# A minibinder against a mycobacterial acyl-CoA dehydrogenase domain

The target was an acyl-CoA dehydrogenase/oxidase N-terminal domain-containing protein from Mycobacteriaceae.

Target sequence: MKTLMDDEERVIVETAAAFAEKRLAPHALEWDATHHFPVEVMREAAELGMAAIYCREDAGGSGLRRLDGVRIFEQLAIADPVIAAYLSIHNMCAWMIDSYGTEEQRKTWVPQLAPMTAVASYCLTEPGAGSDASALSTRAVRSGPDRTQITCSTASSSSSPAPGSRTCMW

Starting binder, 78 residues: SLVVVMVDDNGDVTEIEFDDEDVKKMFGDDDDDDDDESAFLRDDLAVVLYRARKNTGFSPDTLSPLKKLLDAFPYPPR

Co-folded model of the target and the binder:
């Protein structure tokens, strides 16, 4: 695959690999063992353009192709597959808003998702399932091994009385 | 339906719901356009799962939520 990449594509892969090696790999097993969600490191990835890879540039996205994203996530997953999975989900959410949201929603949220000043995930509601089923699905993703993809980035995940804690109670 | 949940720096939660017609378009149910972006998103998760399974240092419970996310996609990966 490297023999088929141009110079720009190679720099993208090398940037992701260096970030993963320097900022993810030294901590990944400790984060997994302690159920820590390293929001500051995630925002470092966002500064490199990895949080809104597929979104259009006029709202703050990176405007990159799907193959570029796959290459980025592969490099991140070598070091920390949980962080890579979360970033891929965050990217998908940003893309959904960029592509299928209203222009007002796009202009409001993509500029916050790209730097990860807002963090995103999604829930699927099964046909015929009520709000209870949706709440259970969201809770399972968030509170499974305590490294949930969406709510570990709110203030304190277990001790906060804030509204973010009630989001975790969905 | 599909709900995107966003949490900002203040801890405020906002939800955006996409109806079933939008979800069908997102996941390629009507994909006359050749840009098959939803398939790449599934491929992103599949690559992550492949690499995670090769790393023996991570807990088996780490992989279960990733598997659930991949299985929840409306269409299979390509």
């Amino acid at each position: 695959m490297k023999t088929l990449m141009d110079d720009e594509e190679r720099v993208i892969v090398e940037t992701a690999a260096a970030f993963a090696e320097k900022r993810l790999a030294p901590h990944a097993l400790e984060w997994d063992a302690t159920h820590h969600f390293p929001v500051e490191v995630m925002r470092e990835a966002a500064e490199l353009g990895m949080a809104a890879i597929y979104c259009r540039e006029d709202a703050g996205g990176s405007g990159l192709r799907r193959l570029d994203g796959v290459r980025i996530f592969e490099q991140l997953a070598i070091a920390d597959p949980v962080i890579a999975a979360y970033l891929s989900i965050h990217n998908m959410c940003a893309w959904m808003i960029d592509s299928y949201g209203t222009e007002e929603q796009r202009k409001t949220w993509v500029p916050q998702l790209a730097p990860m000043t807002a963090v995103a995930s999604y829930c699927l509601t099964e046909p015929g399932a009520g709000s209870d089923a949706s709440a259970l699905s969201t809770r399972a993703v968030r509170s499974g091994p305590d490294r949930t993809q969406i709510t570990c980035s709110t203030a304190s995940s277990s001790s906060s009385p804030a509204p973010g804690s009630r989001t975790c109670m969905w | 339906s599909l709900v995107v949940v966003m949490v900002d720096d203040n801890g405020d939660v906002t939800e955006i719901e996409f109806d079933d017609e939008d979800v069908k378009k997102m996941f390629g149910d009507d994909d006359d356009d050749d840009d098959d972006e939803s398939a790449f998103l599934r491929d992103d998760l599949a690559v992550v799962l492949y690499r995670a399974r090769k790393n023996t240092g991570f807990s088996p419970d780490t992989l279960s939520p990733l598997k659930k996310l991949l299985d929840a996609f409306p269409y299979p990966p390509r």

The binder's first strand paired with the target strand spanning Val119 to Thr125, while its second helix lay against target helices bearing Phe73, Ala85 and Trp95. Every structure and outcome here came from prediction, and no binding was measured. Each mutant was compared with the parent sequence, the best design up to that point.

## The second helix and its surroundings

With Asp43Glu/Val47Ile, the binder was predicted to grip the target about as well as before. Binder residue 43 had no stable contact in either form, and Ile47 met the same target residues as valine, Val70 and Glu74. The parent sequence stayed.

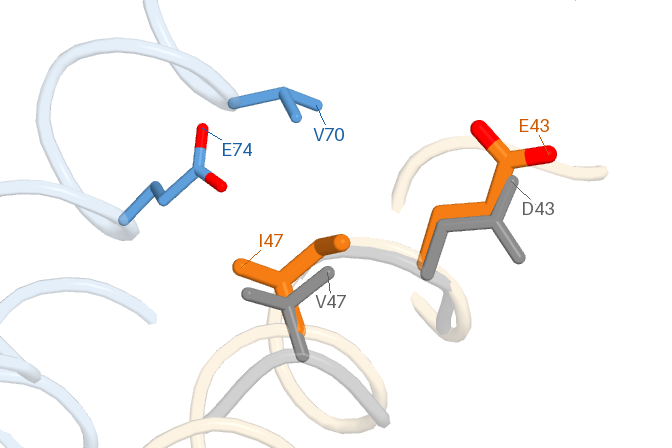
Asp43Glu/Val47Ile near target Val70 and Glu74, with old side chains gray, new ones orange and target residues blue. Dashes in these pictures mark polar contacts in a single prediction; the discussion ignores those that don't recur across predictions.

Val7Phe/Arg51Asn/Leu66Val brought no predicted gain or loss and was set aside. Binder Phe7 kept the backbone pairing with target Val119 and reached Ile150, while Val66 settled against target Ala85. Binder Asn51 gave up arginine's salt bridge to target Glu74, so gains and losses may have cancelled.

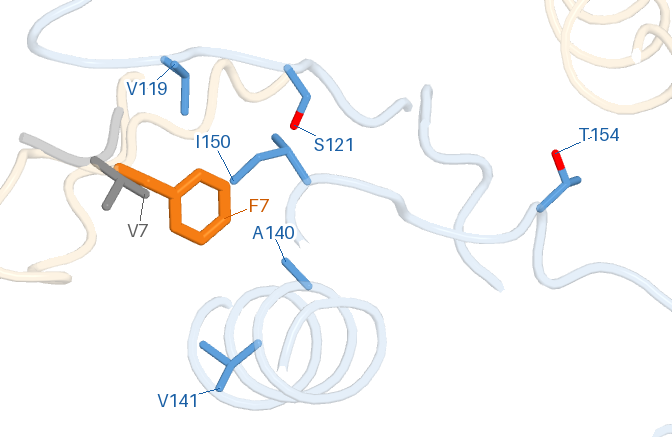
Val7Phe among target Val119, Ala140, Val141 and Ile150.

## The paired strands

With Leu2Arg/Val5Glu/Phe18Val/Ala72Glu, the binder was expected to bind far less tightly, and it was discarded. No reliable bound structure emerged. In the parent sequence, Leu2 and Phe18 covered a hydrophobic target patch around Met96, and Val5 paired with target Ser121. Adding charge and shrinking the ring plausibly disrupted this region, though no change was isolated.

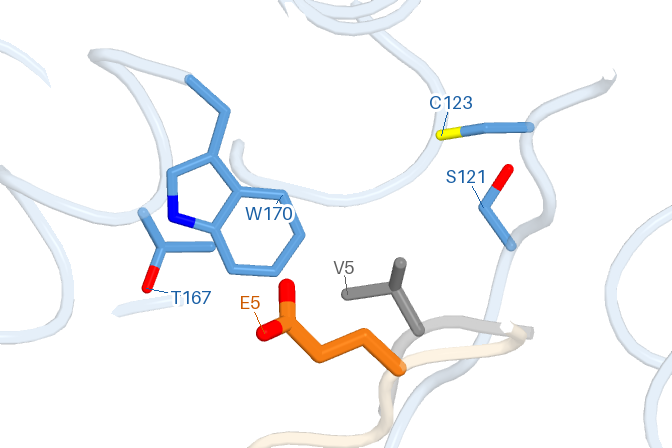
Val5Glu laid onto the parent sequence's pose, near target Ser121, Cys123 and Trp170.

Leu2Trp/Val7Ile/Gly11Phe/Pro65Ile left predicted affinity about level and was not kept. Binder Trp2 retained leucine's partners, target Met96, Tyr122 and Leu124, and added Met92, suggesting room for a larger hydrophobe. Binder Ile7 preserved the strand pairing, while Phe11 and Ile65 made little or no contact.

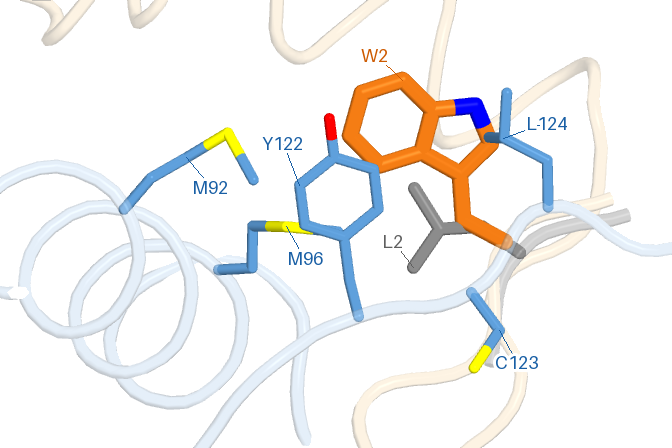
Leu2Trp against target Met92, Met96, Tyr122 and Leu124.

With Glu15Ser/Gly57Ser/Ser59Ala, the modelled grip was much the same, so the parent sequence remained. Binder Ser15 gained a hydrogen bond to the backbone of target Ala133, but the changed loop residues only grazed the target, and neighbouring Phe58 lost contact with target Asp80.

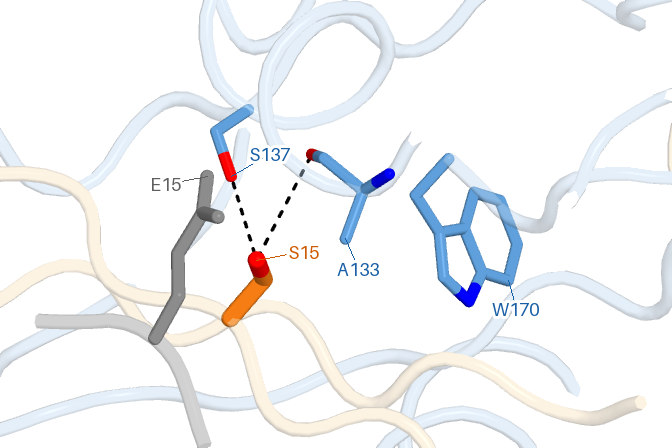
Glu15Ser near target Ala133, Ser137 and Trp170.

## The helical face and the adjoining strand

The Glu37Pro/Phe40Ala variant was neither better nor worse in predicted binding and was left behind. Binder Pro37 touched target Tyr54 as well as Trp95, and Ala40 still met target Arg66. The aromatic ring at binder position 40 therefore seemed dispensable here.

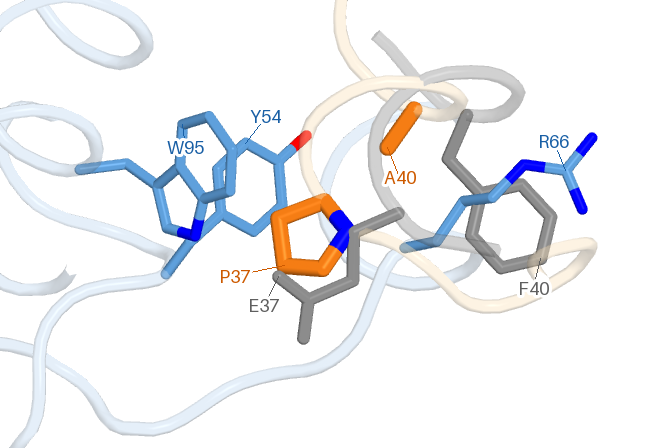
Glu37Pro/Phe40Ala beside target Tyr54, Arg66 and Trp95.

With Ser1Gly/Val3Thr/Met6Ile/Leu45Phe, the binder was expected to bind more tightly, and this mutant became the parent sequence. Binder Leu45 had only brushed target Ala85 and Ser88, whereas Phe45 rested on Ile89, perhaps filling hydrophobic space better. Binder Gly1 added a hydrogen bond to target Thr125, and Thr3 stayed paired with Cys123. Binder Ile6 held target Ile97 and Trp109 but lost Leu113 and Ala120. The credit belonged to the set.

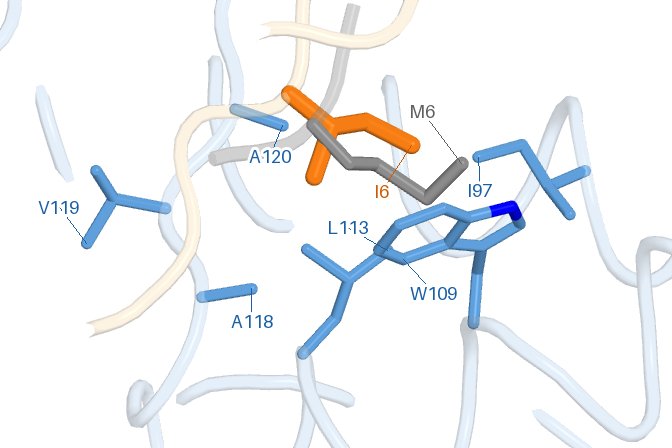
Met6Ile among target Ile97, Trp109, Leu113 and Ala120.

Glu37Pro/Val48Ile/Ala72Glu gave a further predicted affinity gain and was carried forward. In this parent sequence, Val48 touched target Ala84 and Ala85; isoleucine also reached Phe73 and Ala77, a plausible use of its extra carbon on a nonpolar surface. Binder Pro37 sat more fully on target Trp95. Binder Glu72 had no lasting contact, and its acceptance suggested that other changes had caused the earlier collapse.

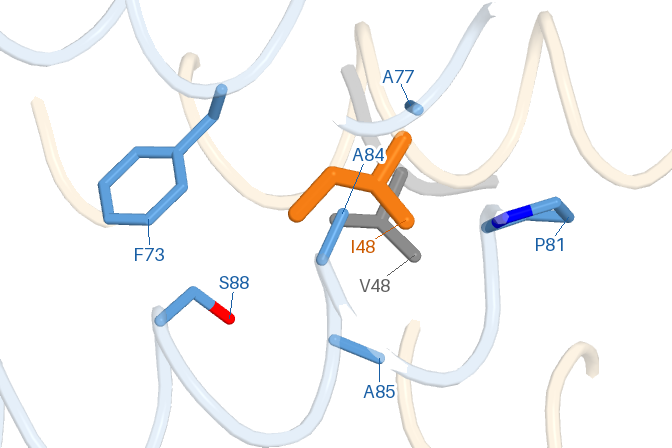
Val48Ile beside target Phe73, Ala77, Ala84 and Ala85.

With Asp35Ala/Asp36Glu/Leu41Asp, the predicted grip weakened, and the mutant was rejected. Binder positions 35 and 36 stayed clear of the target. Leu41 had lain against target Met92 and Trp95; aspartate lost Trp95 and hydrogen-bonded to Tyr122, while binder Asp44 lost its bonds to target Tyr54 and Val70. The new bond probably could not repay placing a charge among hydrophobic groups.

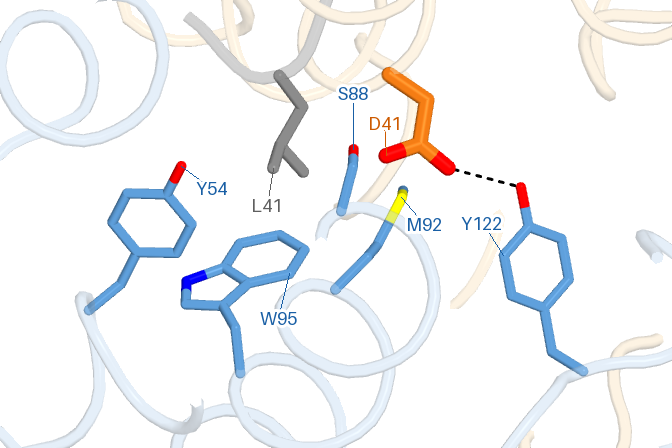
Leu41Asp near target Met92, Trp95 and Tyr122.

The Ala39Glu/Asp44Tyr variant was predicted to bind worse and was dropped. Binder Glu39 made no stable contact. Tyr44 still hydrogen-bonded to target Tyr54 but lost the bond to Val70's backbone, and binder Leu41, Phe45 and Val47 each shed some packing. The bulky, uncharged ring may have disturbed the helix's seating.

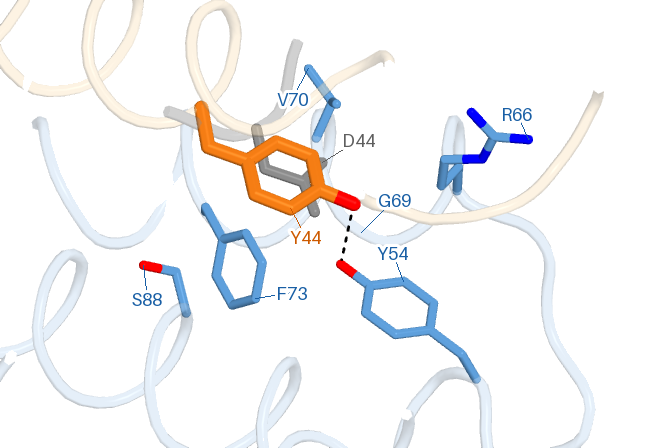
Asp44Tyr among target Tyr54, Arg66, Val70 and Phe73.

## Across the strand edge and the helices

With Asp8Met/Asn10Gln, the binder was expected to bind less tightly, so the parent sequence stood. Binder Asp8 and Asn10 had scarcely engaged the target. Met8 now lay against target Trp109 and Ala120, but the binder shifted: Thr3 replaced Gly1 opposite target Thr125, and Leu2 left Met96 and Tyr122. The new hydrophobic contact apparently came at the cost of strand register.

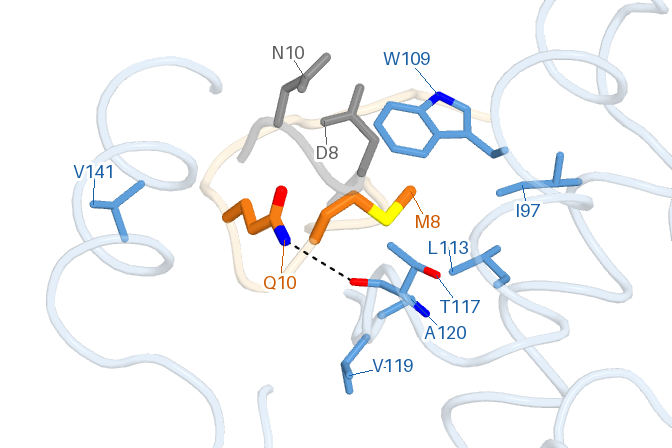
Asp8Met/Asn10Gln near target Trp109, Thr117 and Ala120, with the old binder laid onto the new pose.

Met26Val/Asp33Tyr/Asp44Ile/Gly57Tyr produced a large predicted affinity loss and was discarded. Binder Val26 kept methionine's partners, and the new tyrosines made little or no contact. Binder Ile44 still touched target Phe73, but its hydrocarbon side chain could not replace aspartate's hydrogen bonds to Tyr54 and Val70. That was a plausible cause, though not an isolated one.

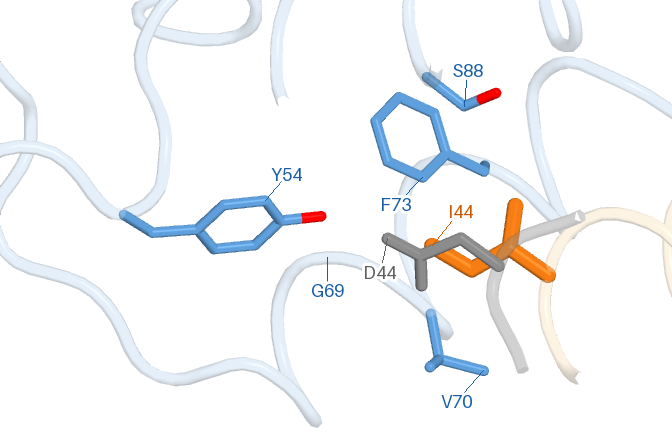
Asp44Ile near target Tyr54, Val70 and Phe73.

With Leu2Ile/Pro65Glu, the binder was predicted to grip better, and it became the parent sequence. Ile2 kept target Met96 and Tyr122 but released Leu124, which binder Pro74 picked up. Binder Val4 gained target Met96, while Glu65 merely skimmed target Trp170. Isoleucine's preference for strands may have helped, since the contacts offered no clear explanation.

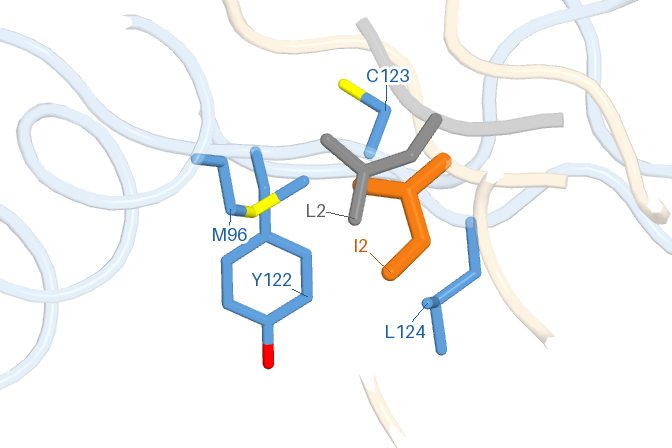
Leu2Ile beside target Met96, Tyr122 and Leu124.

The Val7Lys/Phe40Tyr/Asp44Glu variant was about even in predicted binding and was not adopted. Binder Lys7 stayed paired with target Val119, and Tyr40 added target Leu67. Binder Asp44 had only packed against target Phe73 in this parent sequence; glutamate also hydrogen-bonded to Tyr54 and Ser88 and formed a salt bridge with Arg66. An acid seemed to suit the position, though these extra bonds brought no net gain.

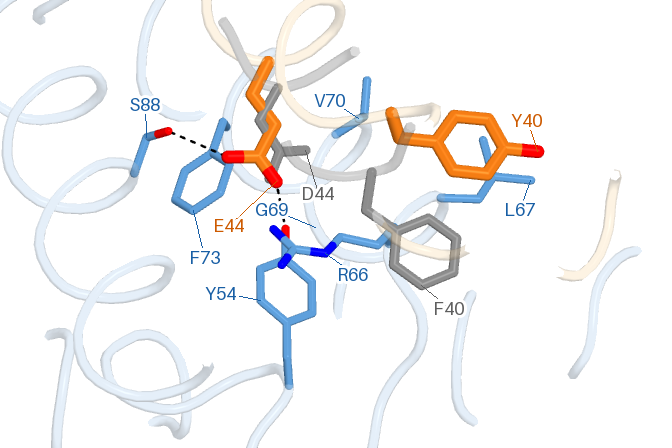
Phe40Tyr/Asp44Glu near target Tyr54, Arg66, Leu67 and Ser88.

With Asp20Glu/Val47Ile/Leu69Val, the binder was expected to bind more tightly, and the changes were kept. The longer Glu20 settled onto target Pro127, and Ile47 added target Val70 to its contact with Glu74. Binder Val69, like leucine, touched the target only lightly. Val47Ile had appeared earlier in a neutral mutant, so any benefit from it probably depended on context.

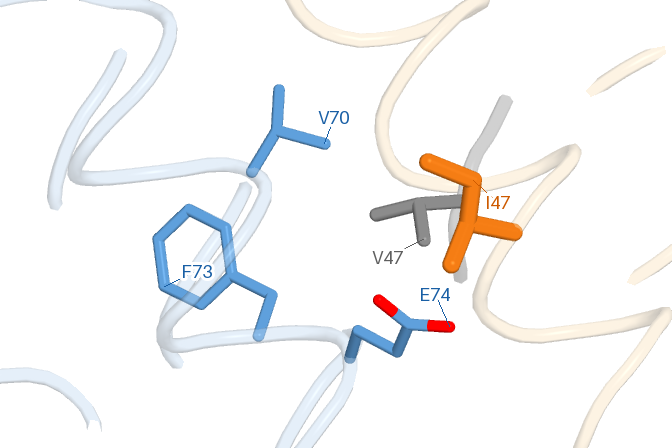
Val47Ile beside target Val70, Phe73 and Glu74.

## The complete interface

This last mutant was the best overall, with a confidently modelled interface and far better predicted binding than the starting design.

Final sequence: GITVVIVDDNGDVTEIEFDEEDVKKMFGDDDDDDDDPSAFLRDDFAIILYRARKNTGFSPDTLSELKKVLDEFPYPPR

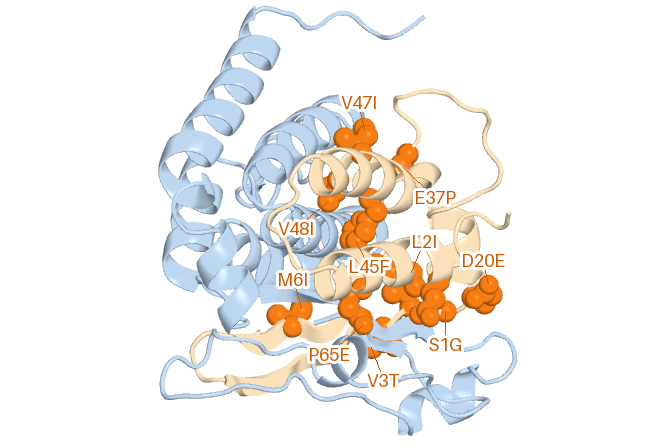
The final complex, with the target pale blue, the binder pale orange and side chains changed from the start as orange spheres.

The predictions favored a first strand held in register along target Val119 to Thr125, ending with binder Asp9 salt-bridged to target Arg43. Hydrophobic side chains at binder positions 2, 4, 6, 16 and 18 covered the target surface around Met96, Ile97 and Trp109. Binder position 7 paired through its backbone and tolerated varied side chains.

On the second helix, they favored hydrophobic Leu41, Phe45, Ile47 and Ile48 against the target's helices, with an acid at binder position 44 facing target Arg66 and Ser88. Binder Arg51 paired with target Glu74 but appeared replaceable, and binder Phe58 and Phe73 supplied aromatic packing from the loops.

The changes to avoid, all inferred from combined mutants, were charge at binder position 41, tyrosine or isoleucine at 44, Asp8Met/Asn10Gln at the strand's end, and charges at 2 and 5 together with a smaller residue at 18.